User: The target is peptidyl-prolyl cis-trans isomerase C: MAKGKSKTGKVRASHILVEKHSQALDLIRRVQEGEDFGALAREHSSCSSAKKGGDLGYFSRGQMVKEFERAAYDLSVGAITTNPVKTQFGYHIIKRTG

The starting binder is this nanobody: EVQLLESGGGEVQPGGSLRLSCAASGFTISTYYMSWYRQAPGKQREWVSVITRGGTTAYAESVKGRFTISRDNAKNTLYLQMSSLRAEDTAVYYCVRVESGFPSVDSSDDDYWGQGTLVTVKP

Predicted complex (target, then binder):
């Protein structure tokens, strides 16, 4: 067990942000077919996190916009969203990494 | 060098209409997501609307059907057409160039903001 640090209630996730639903569906399919999520984020994501392969780091409830939070917390570690997640920023593909 | 200058605010009766403008300089507005936010006295900033680079729009539930975001690329100007105004729409309205796309509730702190224009809907 990690000593002196708590990650209780926290999630780590990466995402790819795109403008169109069809782009997001295509990217989901490509990740499911084995393309590297980080590489796709660097190439396609409109978010500044693209330069870090889409990594958003750890966050707690209340820190992300509601639809993003719900989707991220519902994922198992290692899984991605199978449908695009819509927020005020566009369409997200979310991968939970921790 | 980046500047966003809002105008068109003022006092209006309930049910009235206003069109806000945001003149942008130092960049081309069609190459960024552009947003409107508002802040009522004593409240946190609230997202209102966005237009994507490709022109797709989205709205907060509280304004859907009453507000329309648009842009004129030739004038490098963003607009918010507000109709059916209510007292709860009273706020300073801000034009925002979206920078990060980071999906946090506070990601707007890293965006470029105008100085705001006051909309007052009389009770």

How does it sit on the target?

Model: With each chain numbered sequentially, not by an antibody scheme, the binder's CDR3 places Pro103 in a largely hydrophobic pocket of target His15, Leu56, Met64, Phe68, Phe89 and His92. Binder Ser100, Pro103 and Val105 form backbone-to-backbone hydrogen bonds with target Ser48, Val65 and Gln63, respectively. CDR1 and CDR2 gather around target Glu19, while framework Trp47 rests against target Gln88. All structures and binding effects here come from computation, not experiment.

User: Should Val105→Leu be considered a gain-of-binding mutation?

Model: Besides its backbone bond, Val105 lies against target Gln63 and Met64. The mutant is predicted to lose binding. It has no reliable modelled placement, but the longer leucine may fit this loop less well than compact valine.

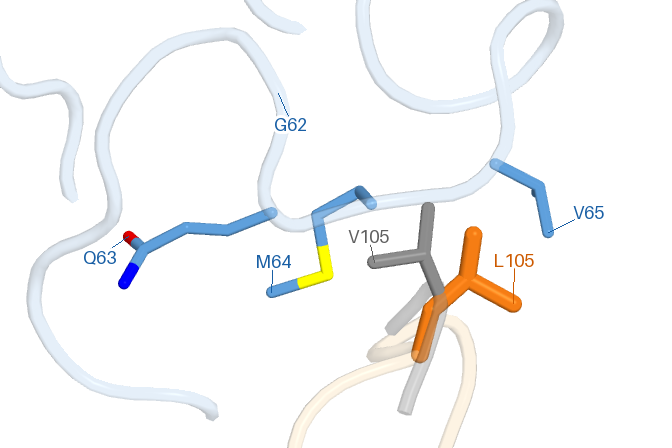
Val105→Leu beside target Gln63, Met64 and Val65, with the old side chain gray, the new one orange and target residues blue. In every panel, a dashed line is a polar contact in that particular model; the discussion ignores those that don't recur across predictions.

User: Is Thr52→Tyr with Phe102→Gln an improvement over the starting design?

Model: Thr52 in CDR2 touches target Glu19, and Phe102 in CDR3 touches target Leu56 and Met64. Yes, the pair is a predicted improvement and becomes the running best.

Tyr52 keeps the Glu19 contact, reaches target Phe89 and hydrogen-bonds to the target's Gly90 backbone. Gln102 meets target Cys47 and Leu56 and bonds to Ser48. Binder Tyr33 and Tyr37 gain hydrogen bonds to target Ser46 and Gln88, while binder Arg53 trades its Glu19 salt bridge for a backbone bond. The wider polar network probably helps, though this mutant cannot divide the credit.

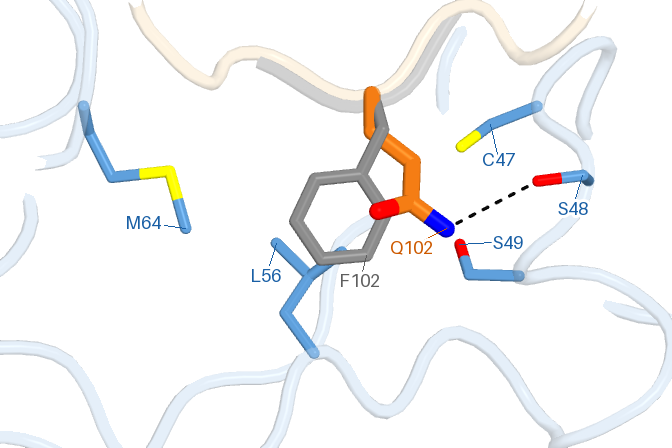
Phe102→Gln with target Cys47, Ser48, Leu56 and Met64.

User: Hypothetically, would Arg53→Ala with Gly54→Lys make binding worse or better?

Model: Both CDR2 residues bond through their backbones to target Glu19, and Arg53 also hydrogen-bonds to target Ser46. The prediction is worse. Ala53 keeps its backbone bond but loses Ser46, and Lys54 touches Glu19 without glycine's bond. Those lost bonds may outweigh any benefit of placing lysine near an acid.

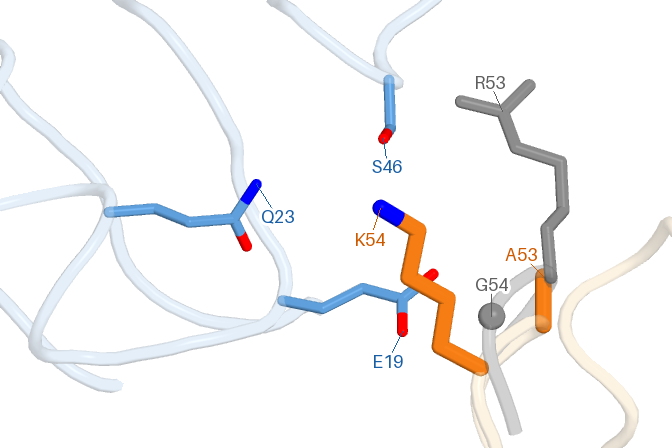
Arg53→Ala and Gly54→Lys with target Glu19, Gln23 and Ser46.

User: Predict the consequence of Gly101→Ala for target engagement.

Model: Gly101 in CDR3 only grazes target His15, Leu17, Cys47 and Phe89. Expect about the same engagement, so glycine stays. Alanine also makes little contact, suggesting that a methyl group fits but adds little. New contacts from binder Tyr33 to target Phe89 and binder Tyr52 to target Gly90 bring no evident benefit.

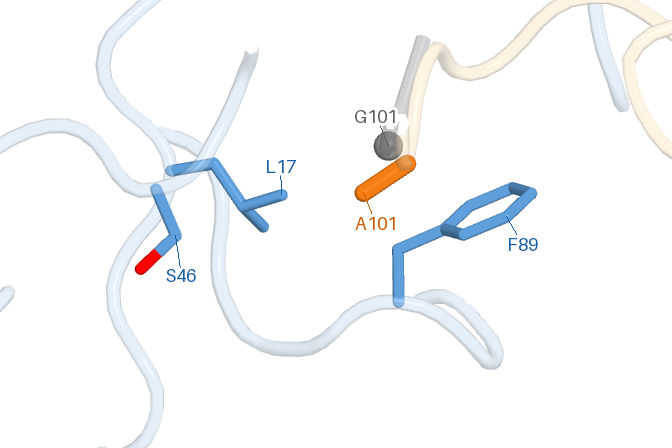
Gly101→Ala near target Leu17, Ser46 and Phe89.

User: Is the binder worse than the running best after Tyr33→Thr and Pro103→Trp?

Model: Tyr33 in CDR1 lies against target Glu19 and hydrogen-bonds to Ser46, while Pro103 occupies the pocket. Yes, predicted binding is far worse, and no dependable binding arrangement emerges. Tryptophan may overfill the pocket and threonine may fall short of tyrosine's partners, but the effects cannot be separated.

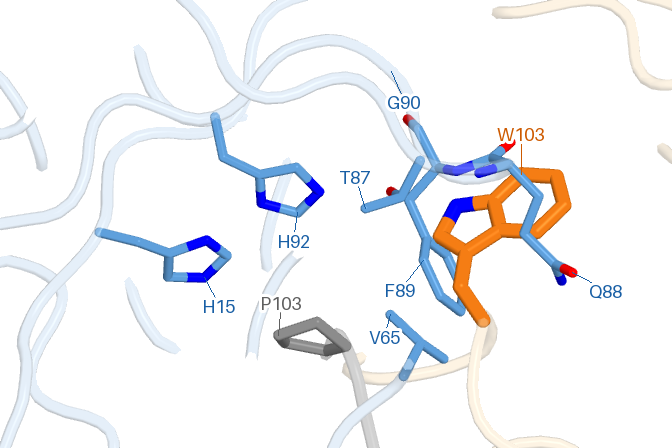
Pro103→Trp, overlaid on the earlier design's pose, with target His15, Val65, Phe89 and His92.

User: Does Ser100→Tyr with Gln102→Met count as a gain of binding?

Model: Both existing residues hydrogen-bond to target Ser48, Ser100 through its backbone. No, the predicted loss is large, and the new contacts are uncertain. Tyrosine might crowd that target loop, while methionine lacks glutamine's hydrogen-bonding amide.

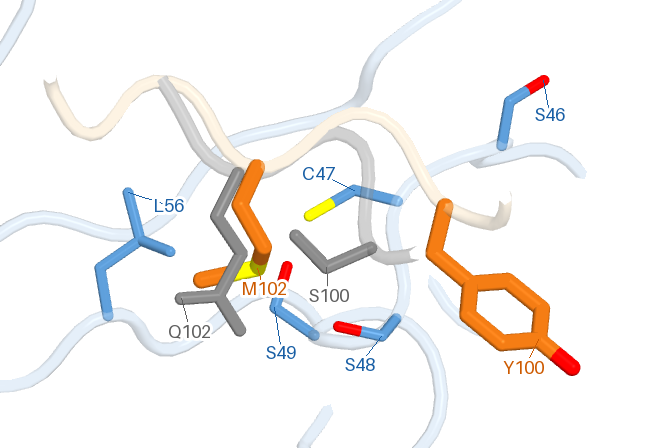
Ser100→Tyr and Gln102→Met with target Cys47, Ser48 and Leu56.

User: Does Val105→Trp improve on the running best?

Model: Here Val105 nestles against target Gln63, Met64 and Val65. No, this is a predicted step backward, without a trustworthy pose. Both leucine and tryptophan fare worse, suggesting that the site suits a small, beta-branched side chain.

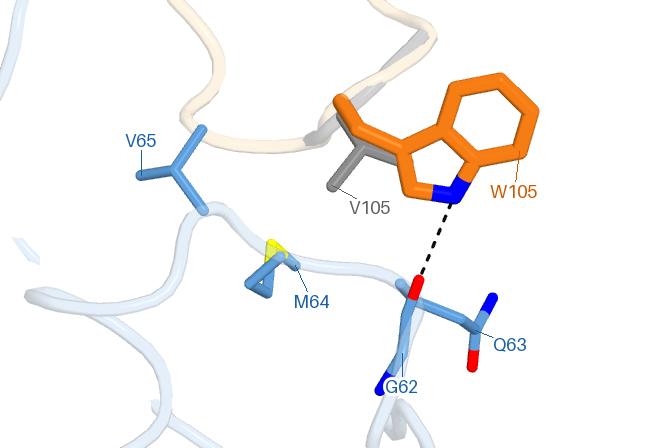
Val105→Trp beside target Gly62 through Val65.

User: Would Pro103→Gln make binding worse or better?

Model: Pro103 sits among the pocket's side chains and bonds to the backbone of target Val65. Far worse, by prediction. The mutant cannot be placed reliably, but glutamine plausibly brings a polar amide into greasy surroundings while removing the ring that stiffens CDR3.

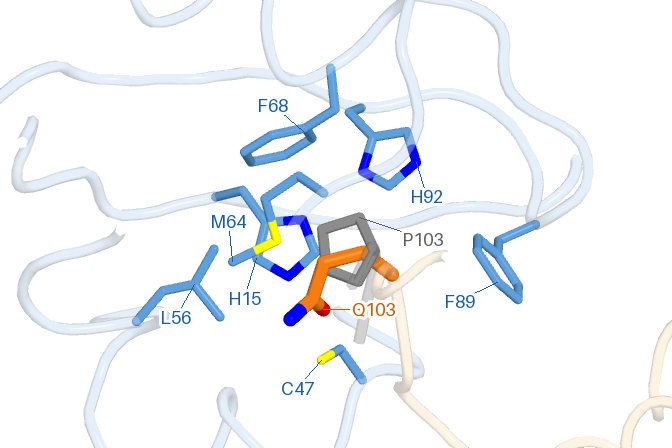
Pro103→Gln among target His15, Met64, Phe68 and His92.

User: What would Pro103→Val do to target engagement?

Model: This replaces the same ring, which touches target Leu56, Met64 and Phe68, among others. Expect much weaker engagement, again with no settled pose. Valine is nonpolar and similar in size, so proline's shape and backbone constraint probably matter beyond hydrophobicity.

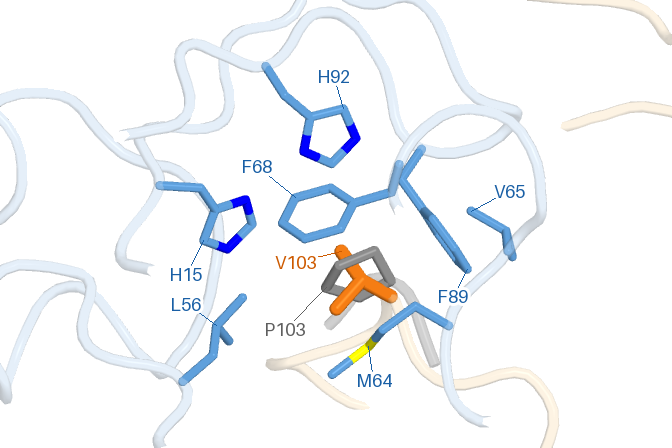
Pro103→Val among target Leu56, Met64, Phe68 and Phe89.

User: Is the binder worse after Gln102→Phe?

Model: Gln102 touches target Cys47 and Leu56 and bonds to Ser48. Yes, it is predicted to bind far worse, with no clear placement. Phenylalanine is the starting residue, so this reversal shows that its replacement matters when binder Tyr52 is present. Perhaps the ring fits poorly with the way Tyr52 seats the binder.

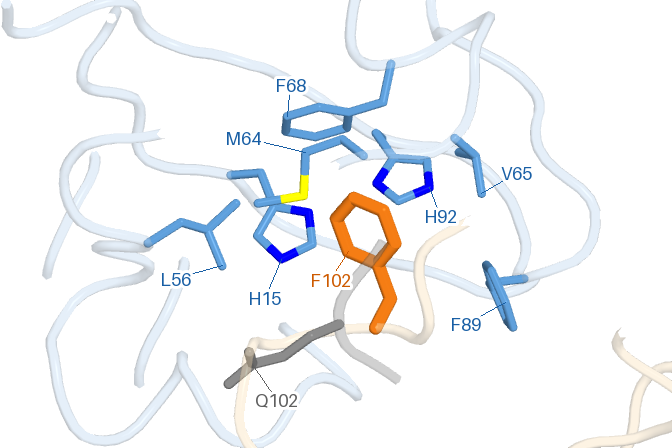
Gln102→Phe with target His15, Leu56, Met64 and Phe89.

User: Should Ser100→Pro with Gln102→Phe be considered a gain-of-binding mutant?

Model: Ser100 and Gln102 both hold target Ser48 through hydrogen bonds. No, computed binding falls sharply, and the pose is unresolved. Proline lacks a backbone NH and could disturb that pairing, but Phe102 alone already gives a large loss, so proline's share is unknown.

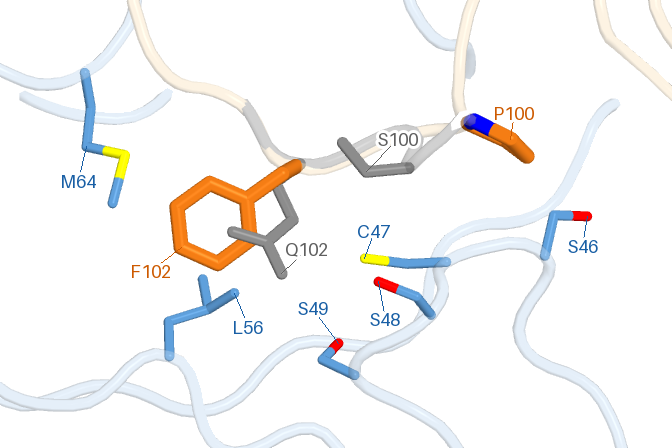
Ser100→Pro and Gln102→Phe with target Cys47, Ser48, Leu56 and Met64.

User: Is Ala58→Asn with Gln102→Leu an improvement over the running best?

Model: Ala58 in CDR2 just brushes target Lys86, while Gln102 contacts target Cys47, Ser48 and Leu56. Yes, the predicted improvement is large, and both mutations join the running best.

Asn58 hydrogen-bonds to the backbone of target Thr87, and Leu102 keeps only the Cys47 contact. Binder Tyr52 settles against target Gly90, while binder Lys64 comes near the like-charged target Lys86. Asparagine may add an anchor, and leucine may be easier to bury than an amide, but neither is tested alone. Glutamine's bond to Ser48 appears dispensable here.

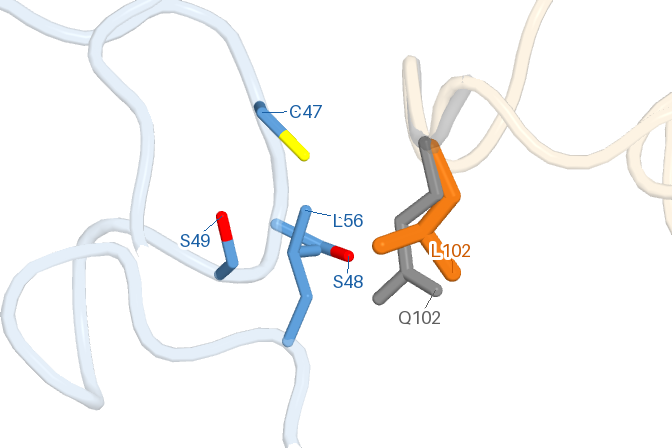
Gln102→Leu with target Cys47, Ser48, Ser49 and Leu56.

User: Hypothetically, would Leu102→Glu with Ser107→Leu make it worse or better?

Model: Leu102 rests on target Cys47, and Ser107 in CDR3 skims target Phe89. Predicted binding is far worse. Glu102 touches target Cys47 and Leu56, while Leu107 finds no lasting partner. Binder Ser104 gains a bond to the target's Gln63 backbone, but binder Tyr52 and Asn58 lose theirs to Gln88 and Thr87. Those losses, or partly burying a carboxylate, could be responsible.

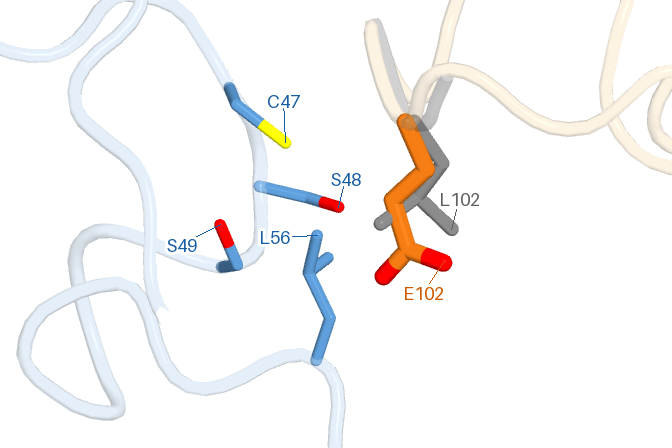
Leu102→Glu beside target Cys47, Ser48 and Leu56.

User: Predict how Val98→Arg with Ser100→Val affects engagement.

Model: Val98 in CDR3 has no consistent target contact here, and Ser100 pairs with the backbone of target Ser48. Much weaker engagement is expected, with no reliable geometry to explain it. A long, charged arginine or a branched valine might distort CDR3.

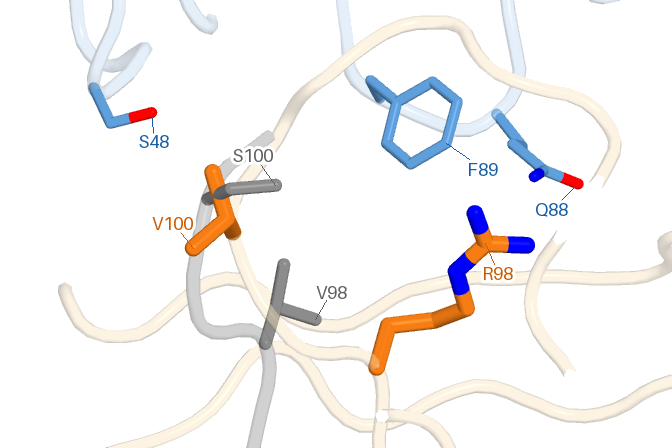
Val98→Arg and Ser100→Val with target Ser48, Gln88 and Phe89.

User: Is the binder worse after Tyr33→Val and Ser107→Thr?

Model: Tyr33 contacts target Glu19 and bonds to Ser46, while Ser107 hardly reaches target Phe89. Yes, modelled binding is far worse. Neither new residue holds a target contact, and the bonds from binder Arg53 to target Ser46 and binder Asn58 to target Thr87 disappear. Tyrosine may support its neighbours, although Thr107 could share the blame.

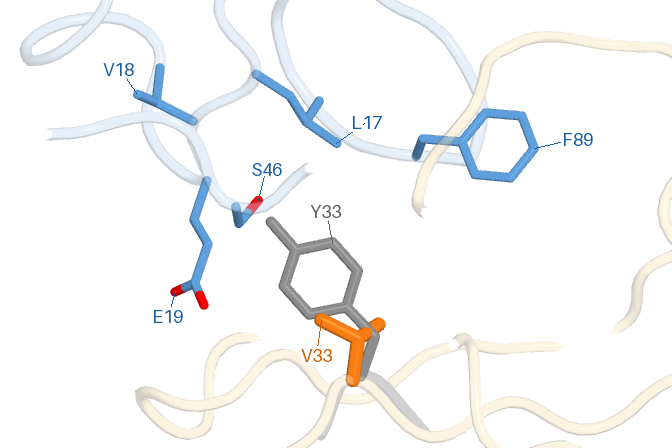
Tyr33→Val with target Glu19, Ser46 and Phe89.

User: Is Thr56→Glu a gain-of-binding mutation?

Model: Binder Thr56 in CDR2 makes only glancing contact with target Glu19 and Lys20. Yes, the mutant gains predicted binding and becomes the running best. Glu56 lies against Lys20, binder Arg53 regains its salt bridge with Glu19, and binder Lys64 is no longer close to target Lys86. Greater reach and complementary charge probably help, though Glu56 itself shows no salt bridge.

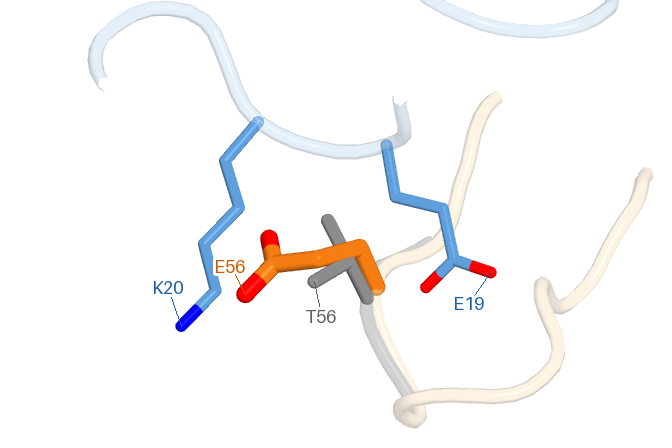
Thr56→Glu beside target Glu19 and Lys20.

User: Does Tyr52→Thr with Leu102→Lys improve on the running best?

Model: Tyr52 touches target Glu19, Phe89 and Gly90 and bonds to the Gln88 and Gly90 backbones, while Leu102 touches target Cys47. No, it is predicted to be on par, so neither mutation is kept.

Thr52 hydrogen-bonds to Glu19, Lys102 meets target Cys47 and Leu56, and binder Glu56 forms a salt bridge with target Lys20. These gains may offset losing tyrosine's reach, binder Arg53's salt bridge and binder Pro103's contact with target Met64.

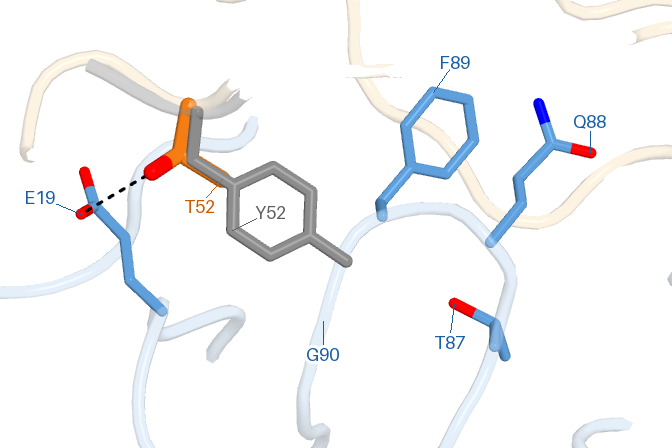
Tyr52→Thr with target Glu19, Gln88, Phe89 and Gly90.

User: Which design is best overall?

Model: The one carrying Thr52→Tyr, Thr56→Glu, Ala58→Asn and Phe102→Leu. Its interface is modelled with confidence, and its predicted binding is far better than the start's.

Its sequence is: EVQLLESGGGEVQPGGSLRLSCAASGFTISTYYMSWYRQAPGKQREWVSVIYRGGETNYAESVKGRFTISRDNAKNTLYLQMSSLRAEDTAVYYCVRVESGLPSVDSSDDDYWGQGTLVTVKP

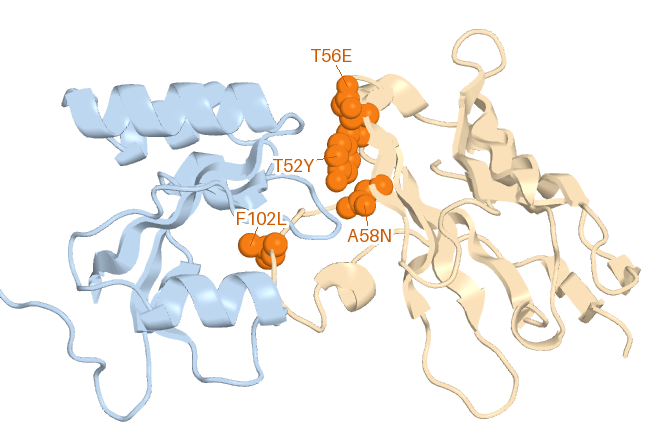
The whole final complex, with the target pale blue, the binder pale orange and side chains that differ from the start as orange spheres.

User: What does this target want from a binder?

Model: In CDR3, the predictions favor Pro103 in the pocket, flanked by compact Val105 and Ser100 pairing with the target's backbone, though Ser100 is only changed alongside other residues. At binder position 102 they favor leucine, together with Asn58 bonding to target Thr87. Lysine at 102 is tolerated alongside Thr52.

Around target Glu19, Ser46 and Phe89, they favor binder Tyr33 and Tyr52 for packing and hydrogen bonds, Arg53 and Gly54 for holding Glu19, and acidic Glu56 facing target Lys20. Framework Tyr37 and Trp47 meet target Gln88.

The predictions argue against replacing Pro103, enlarging Val105 or combining Phe102 with Tyr52. With less certainty, since the mutations come in pairs, they also disfavor shrinking Tyr33, replacing Arg53 and Gly54, adding bulk at binder position 100 or putting an acid at 102.